# Exploring a minibinder for a DUF2203 family protein

The target is a DUF2203 family protein.

Target sequence: MATPVDEVHARLPAIRVFTAAEADALVAPLEGIFARMDPKLARIRELRELVEDSEAYWGDDLALAPENDRENYARLLDDLDAARDELEADITDIRSLGAEPKDLHAGLVDFYARVNGNLAFLCWQRGEPRVAHWHTLEGGFAGRKPLEGPPKAEP

Starting binder sequence: SIIDELRFILQQLELQIMSDKAIEYAEEAIEKAKKYSDDKEKVKELEELYKEVKEHKDSKEGKIAGRPFYRKYIKILKEIIEELEKQ

The two are predicted to dock like this:
Amino acid sequence: MATPVDEVHARLPAIRVFTAAEADALVAPLEGIFARMDPKLARIRELRELVEDSEAYWGDDLALAPENDRENYARLLDDLDAARDELEADITDIRSLGAEPKDLHAGLVDFYARVNGNLAFLCWQRGEPRVAHWHTLEGGFAGRKPLEGPPKAEP
Amino acid sequence: SIIDELRFILQQLELQIMSDKAIEYAEEAIEKAKKYSDDKEKVKELEELYKEVKEHKDSKEGKIAGRPFYRKYIKILKEIIEELEKQ
């Protein structure tokens, strides 16, 4: 019986590949996920600034700071961890679509695909209306190329 | 690429502190660094810093004491990624 495994579904090692059309269908839901992430990333940035300010003030002596200062610092760490947990749910949502997040700030997402018979990535950046680029597994975003004519990404 | 994977992990580690999820990301980064990096000294240092972070994660006082180890872990991981990018 496969009840908890069905819910997790985390142990399927086979690579799920996408056609360009399948990846295109995910653009709108991905835009929605990134939109939800925006305020969470902004809050994380604010909390990180407060943590960094405290660390800059105390340096390596933070563990020896007065108790109130240590408690305030610990509260900032707890708040940051909680805010990060909220963001992690969105990362999981991206992965549950079968997509591979590569950079949350730049909005970069890859999809495994076959391009001219070779395993590669279809590549999408937030704000692009369609999935129109690909790159080799090694090349990354910097090496992305437009999808061309008759050869299509196919499963 | 392994570099893209490590950059994503680094990004997640930079967004958080010594949570259970941070420990998971840190373990993944070590596994990948051991497999792909030729800089054995930095990988060993990364492992030692990871051990210190993990030993300190379960209390407020531990998190405070462990924070410098976590920052150093991040620094060393970034250096490993930069070295891989130059290859």

All structures and outcomes here come from computer prediction, so real binding may differ.

## 1. Lys32Tyr

The binder's Lys32, in helix 2, has no steady contact with the target. Would Lys32Tyr be expected to help or hurt the interaction?

Result: Neither, really. Tyrosine makes no lasting contact either, probably because this position lies away from the interface. The starting design remains the baseline, the best design so far.

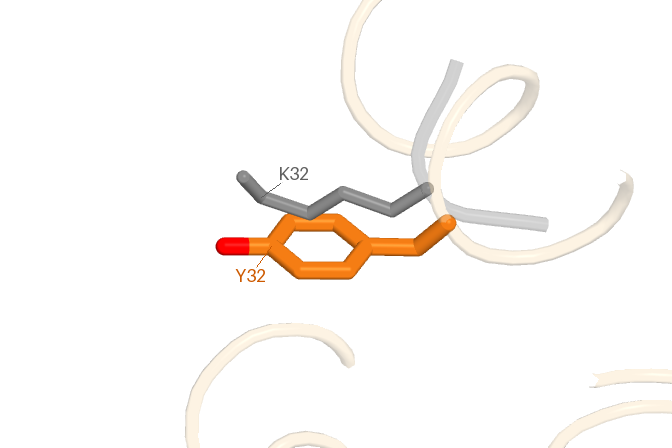
Lys32Tyr, with no target residue near enough to draw; close-ups show the old side chain gray, the new one orange and target residues blue. Throughout, dashed lines are the polar contacts of just the one model drawn; a bond that most other predictions lack is treated as absent in the text.

## 2. Asp4Leu

Asp4, in the binder's first helix, only grazes the target's Gly140. Is the Asp4Leu variant predicted to be a stronger binder?

Result: No, it is expected to bind about as well. Leucine settles against Gly140, but glycine has no side chain and probably offers little surface to bury. Asp4 stays.

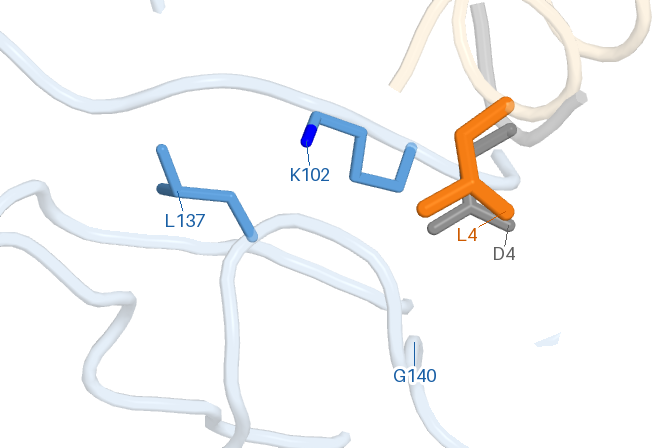
Asp4Leu with the target's Lys102, Leu137 and Gly140.

## 3. Ser1Lys

The binder's Ser1 forms a backbone-to-backbone hydrogen bond with the target's Leu137 and rests against Glu138. True or false: Ser1Lys weakens predicted binding.

Result: False; it barely shifts. Lysine loses the Glu138 contact but keeps the backbone bond, which suggests that the main chain matters more than the side chain here. Ser1 is retained.

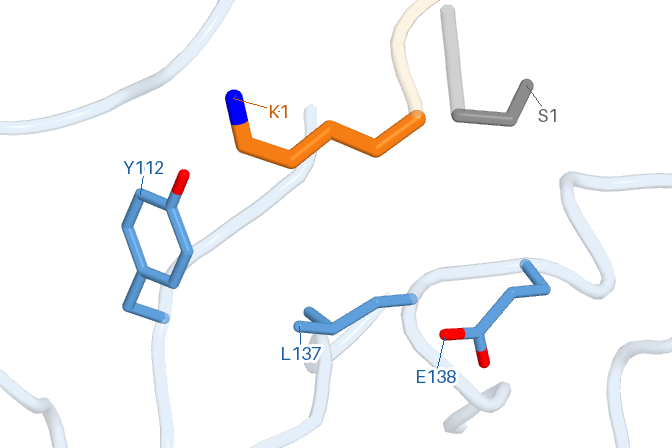
Ser1Lys with the target's Tyr112, Leu137 and Glu138.

## 4. Leu15Val and Lys21Glu

In binder helix 1, Leu15 lies against the target's Leu41 and Ile44. In helix 2, Lys21 forms a salt bridge with the target's Glu88. How does a variant with Leu15Val and Lys21Glu stack up against the baseline on predicted binding?

Result: Roughly level. The shorter valine keeps only Ile44, and Glu21 puts negative charge near the target's Asp85 and Glu88. Both look like losses, and the contacts do not clearly explain the tolerance. Neither mutation is kept.

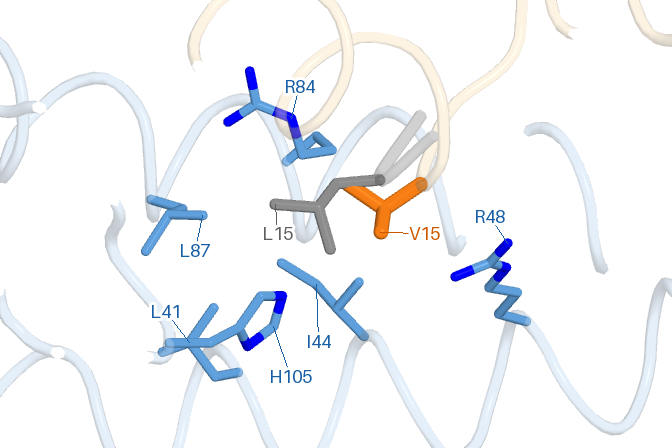
Leu15Val with target residues including Leu41, Ile44 and Leu87.

## 5. Phe8Arg and Glu14Asp

Phe8, in binder helix 1, nestles among the target's Ile91, Pro101, Lys102 and Leu104. Further along, Glu14 has a backbone hydrogen bond with the target's Arg48. In the model, do Phe8Arg and Glu14Asp together favor binding or disfavor it?

Result: They disfavor it heavily. Arg8 loses the ring's packing and sits near the target's Arg95, another positive charge. Asp14 keeps its backbone bond and adds a salt bridge to Arg48. Removing the ring from a largely nonpolar patch is the likelier cause, although neither mutation is tested alone. Both are discarded.

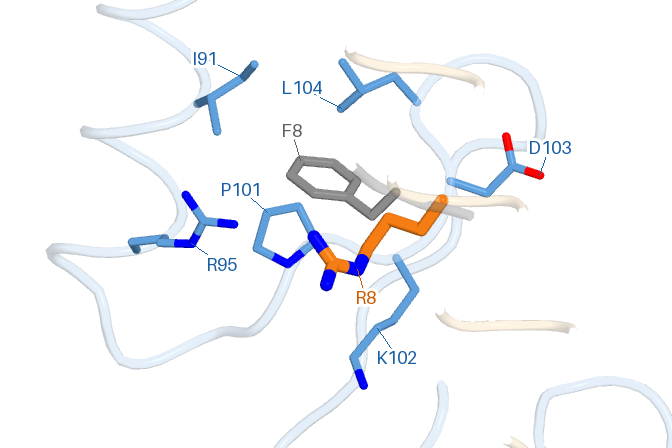
Phe8Arg with target residues including Ile91, Arg95, Pro101 and Leu104.

## 6. Leu15Met

The binder's Leu15 touches Leu41 and Ile44 on the target. Is the Leu15Met variant predicted to be a weaker or stronger partner?

Result: Stronger, it appears. Methionine keeps those contacts and also reaches the target's Arg84 and Leu87. Its long, flexible side chain probably fills the space between the target's helices more fully. Leu15Met joins the baseline.

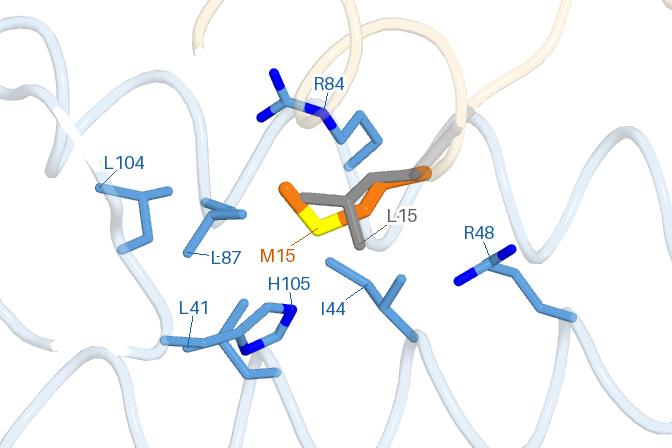
Leu15Met with target residues including Leu41, Ile44, Arg84 and Leu87.

## 7. Gln16Ser

Gln16, in the loop after binder helix 1, leans on the target's Arg84. Would Gln16Ser help or hurt the modelled interaction?

Result: Help. Serine still touches Arg84 and now hydrogen-bonds to it. A short, neutral side chain may place its oxygen well without crowding the loop. Gln16Ser is carried forward alongside Leu15Met.

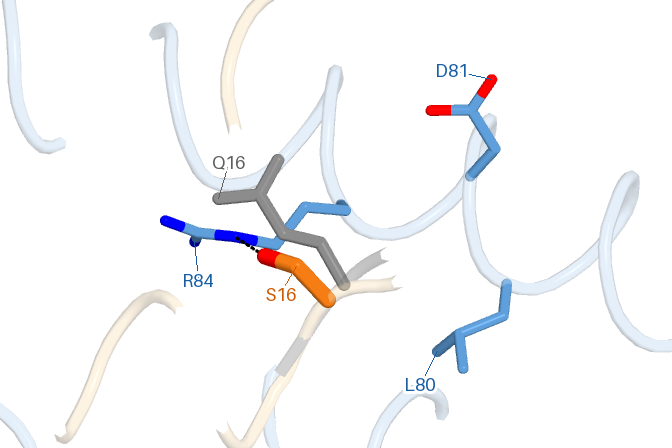
Gln16Ser with the target's Leu80, Asp81 and Arg84.

## 8. His56Leu

His56, in the binder's third helix, makes no consistent contact with the target. Is the His56Leu variant expected to bind more strongly?

Result: No, about equally. Leucine also stays clear of the target, which likely explains the indifference. Elsewhere, the binder's Gln12 gains a backbone hydrogen bond with the target's Arg84, to no evident benefit. The baseline stands.

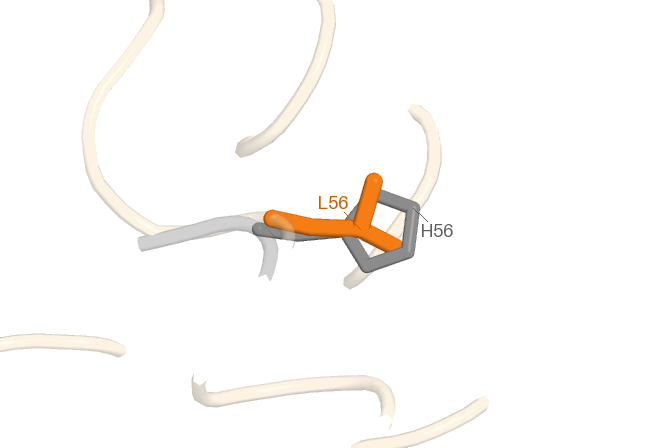
His56Leu, with no target residue close enough to appear.

## 9. Lys60Arg

Lys60, in binder helix 4, rests on the target's Ala74. True or false: Lys60Arg makes the design a weaker binder in the model.

Result: False; predicted binding hardly moves. Arginine keeps the Ala74 contact and adds a salt bridge to the target's Asp78. Surface charge pairs compete with water, which may be why this one adds so little. Lys60 stays.

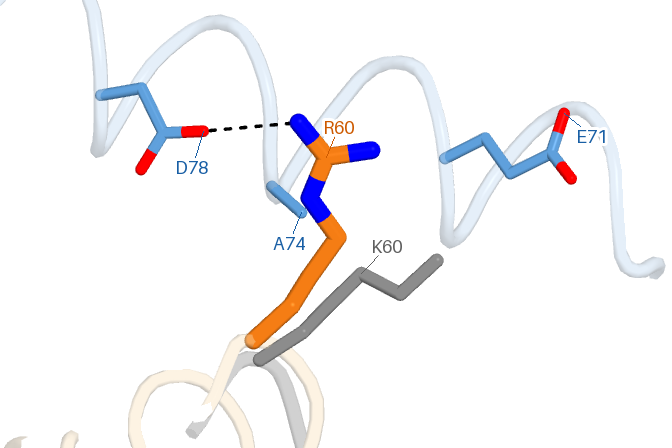
Lys60Arg with the target's Glu71, Ala74 and Asp78.

## 10. Lys21Glu

The binder's Lys21 both touches the target's Glu88 and pairs with its charge. With the mutation now made alone, how does the Lys21Glu variant compare with the baseline on predicted binding?

Result: About even. Glutamate still touches Glu88, but loses the salt bridge and lies near the target's negative Asp85. In line with variant 4, the bridge seems dispensable. The mutation is not adopted.

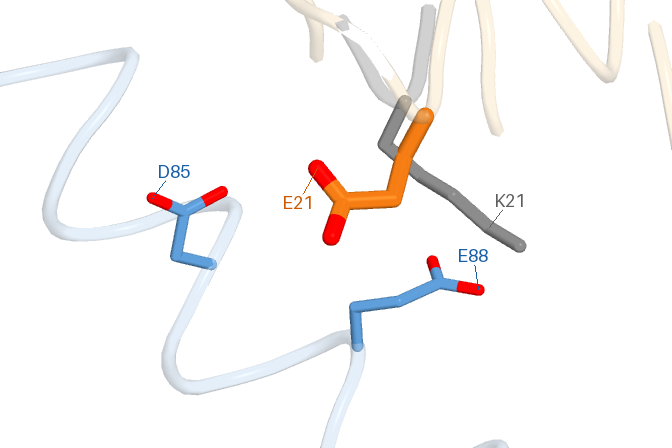
Lys21Glu with the target's Asp85 and Glu88.

## 11. Gln12Ala and Lys60Leu

Gln12, in binder helix 1, lies along the target's Arg84 and hydrogen-bonds to it, while the binder's Lys60 touches the target's Ala74. Are Gln12Ala and Lys60Leu together predicted to favor or disfavor binding?

Result: They disfavor it. Ala12 is left with only a backbone bond to Arg84, and the binder's Ser16 loses its hydrogen bond to that arginine. Leu60 touches the target's Glu71 and Ala74, but brings no positive charge to this acidic stretch. Either mutation could be responsible, and both are dropped.

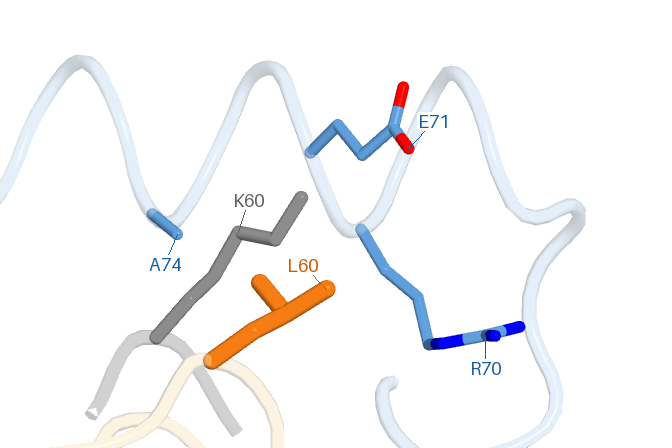
Lys60Leu with the target's Arg70, Glu71 and Ala74.

## 12. Ser16Glu

The binder's Ser16 touches and hydrogen-bonds to the target's Arg84. Is the Ser16Glu variant a weaker or stronger partner in the model?

Result: Weaker, it appears. Glutamate forms a salt bridge with Arg84 but also approaches the target's Glu88. The binder's Ile17 and Arg67 lose their packing with the target's Asp81 and Leu77, respectively. Repulsion and disturbed packing plausibly outweigh the new bridge, so Ser16 remains.

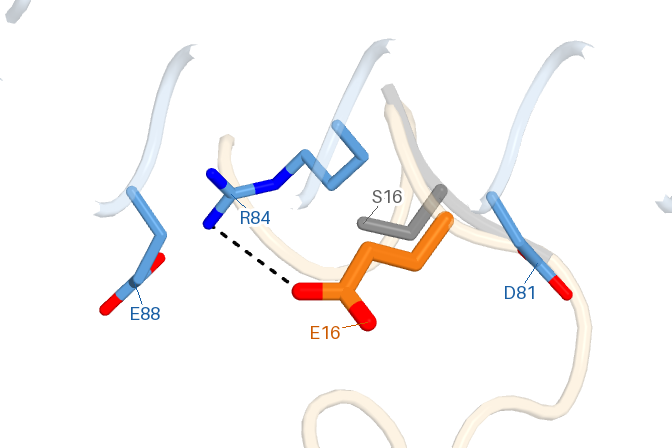
Ser16Glu with the target's Asp81, Arg84 and Glu88.

## 13. Ile17Ala and Asp39Asn

The binder's loop residue Ile17 presses against the target's Leu77 and Asp81. Asp39, in another binder loop, has no stable target contact. Would Ile17Ala with Asp39Asn be expected to help or hurt?

Result: Help. Ala17 still touches Leu77 and gains a backbone hydrogen bond with Asp81, while Asn39 stays off the interface. The binder's Lys63 also pairs with Asp81, and its Tyr25 bonds to the target's Arg84, although Ser16 lets go of that arginine. The loop may be seating better, but this variant cannot separate the mutations. Both enter the baseline.

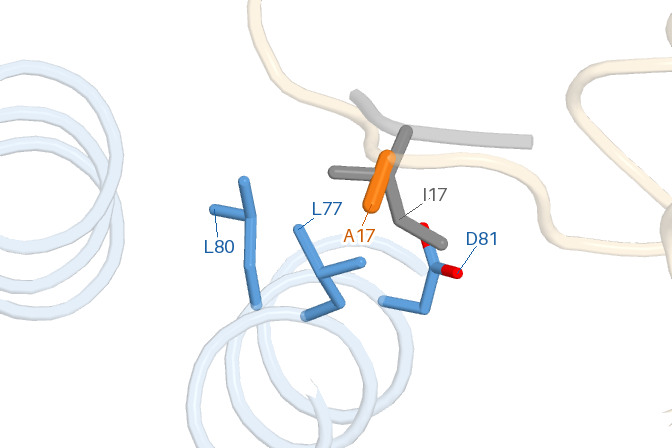
Ile17Ala with the target's Leu77, Leu80 and Asp81.

## 14. Ala17Ile

The binder's Ala17 touches the target's Leu77 and has a backbone bond with Asp81. Ala17Ile restores the original residue while leaving Asn39 in place. Is this variant predicted to be a stronger binder?

Result: No, a weaker one. Isoleucine packs against Leu77 and Asp81, but the backbone bonds to Asp81 from binder positions 17 and 19 disappear. This isolates a benefit of alanine, which probably leaves the loop room to settle around Asp81. Ala17 is kept.

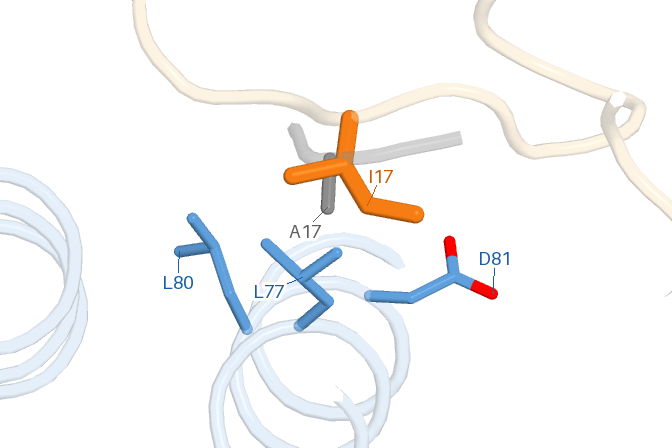
Ala17Ile with the target's Leu77, Leu80 and Asp81.

## 15. Met15Asp

The binder's Met15 contacts the target's Leu41, Ile44, Arg84 and Leu87. True or false: Met15Asp weakens computed binding.

Result: False; it changes little. Aspartate gives up Leu41 and Leu87, but forms a salt bridge with the target's Arg48 and a hydrogen bond with His105. These polar partners beside the nonpolar patch seem to compensate for the lost packing. Met15 stays in the baseline.

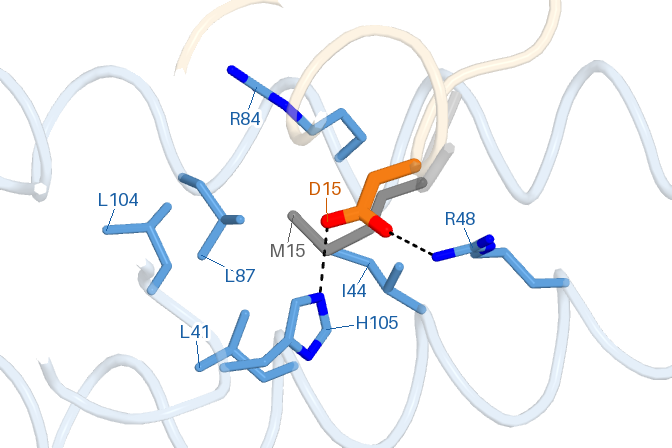
Met15Asp with target residues including Ile44, Arg48, Arg84 and His105.

## 16. Ile64Met

Ile64, in binder helix 4, sits among the target's Leu62, Ala63, Arg70, Tyr73 and Ala74. Where does the Ile64Met variant stand against the baseline on predicted binding?

Result: Much the same. Methionine keeps Leu62, Arg70 and Tyr73 but loses the alanines, and the binder's Glu61 loses its salt bridge to Arg70. The binder's Lys63 gains contact with the target's Leu77. Enough nonpolar packing apparently survives, but with no gain, Ile64 is retained.

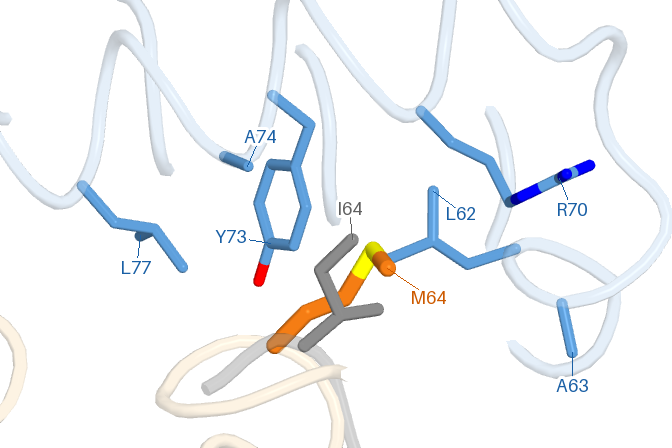
Ile64Met with target residues including Leu62, Arg70 and Tyr73.

## 17. Ser16Leu

In the current baseline, the binder's Ser16 only brushes the target's Leu80, Asp81 and Arg84. Does Ser16Leu favor or disfavor modelled binding?

Result: Neither, it seems. Leucine lies against Arg84, while the binder's Gln12 loses its packing there and Phe8 loses the target's Ile91. Serine's hydrogen bond was already gone in variant 13, so there may be little left to lose by replacing it. The baseline is unchanged.

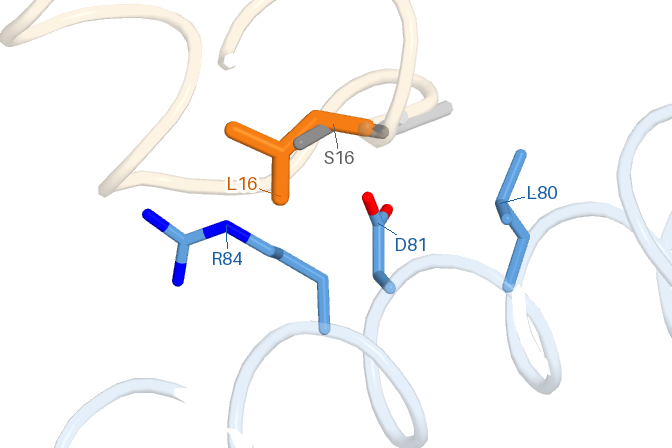
Ser16Leu with the target's Leu80, Asp81 and Arg84.

## The final design and what the target wants

The best design is variant 13, carrying Leu15Met, Gln16Ser, Ile17Ala and Asp39Asn. It is predicted to bind far better than the starting design, with a confidently modelled interface.

Final binder sequence: SIIDELRFILQQLEMSAMSDKAIEYAEEAIEKAKKYSDNKEKVKELEELYKEVKEHKDSKEGKIAGRPFYRKYIKILKEIIEELEKQ

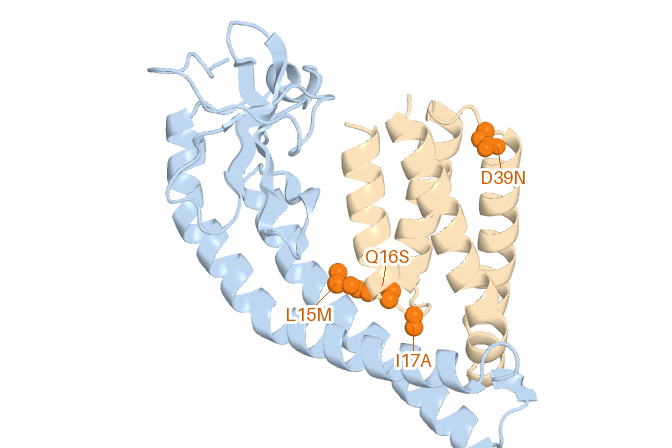
The whole final complex, with the target pale blue, the binder pale orange and side chains that differ from the start as orange spheres.

In binder helix 1, the predictions favor keeping aromatic Phe8 against the target's Ile91, Pro101, Lys102 and Leu104, and polar Gln12 beside Arg84, though both lessons rest on paired mutations. Position 15 does well with methionine spanning the target's Leu41, Ile44 and Leu87, and about as well with aspartate engaging Arg48 and His105. Gln11, never mutated, adds hydrogen bonds to the target's Asp103 and Leu104.

In the following loop, the predictions favor alanine at 17, where the backbone of binder residues 17 to 19 bonds to the target's Asp81. Position 16 suits an uncharged residue: serine improves on glutamine, and leucine matches serine once Ala17 and Asn39 are present.

Binder helix 4 sets a nonpolar residue at 64, isoleucine or methionine, against the target's Leu62 and Tyr73. Around it, the untested Lys63, Arg67 and Arg71 pair with the target's Asp78, Asp81 and Glu55.

The models argue against glutamate at 16, isoleucine at 17, and the combinations Phe8Arg with Glu14Asp and Gln12Ala with Lys60Leu. The changes tried at binder positions 1, 4, 21, 32 and 56 make little difference, and an added salt bridge alone is no promise of stronger predicted binding.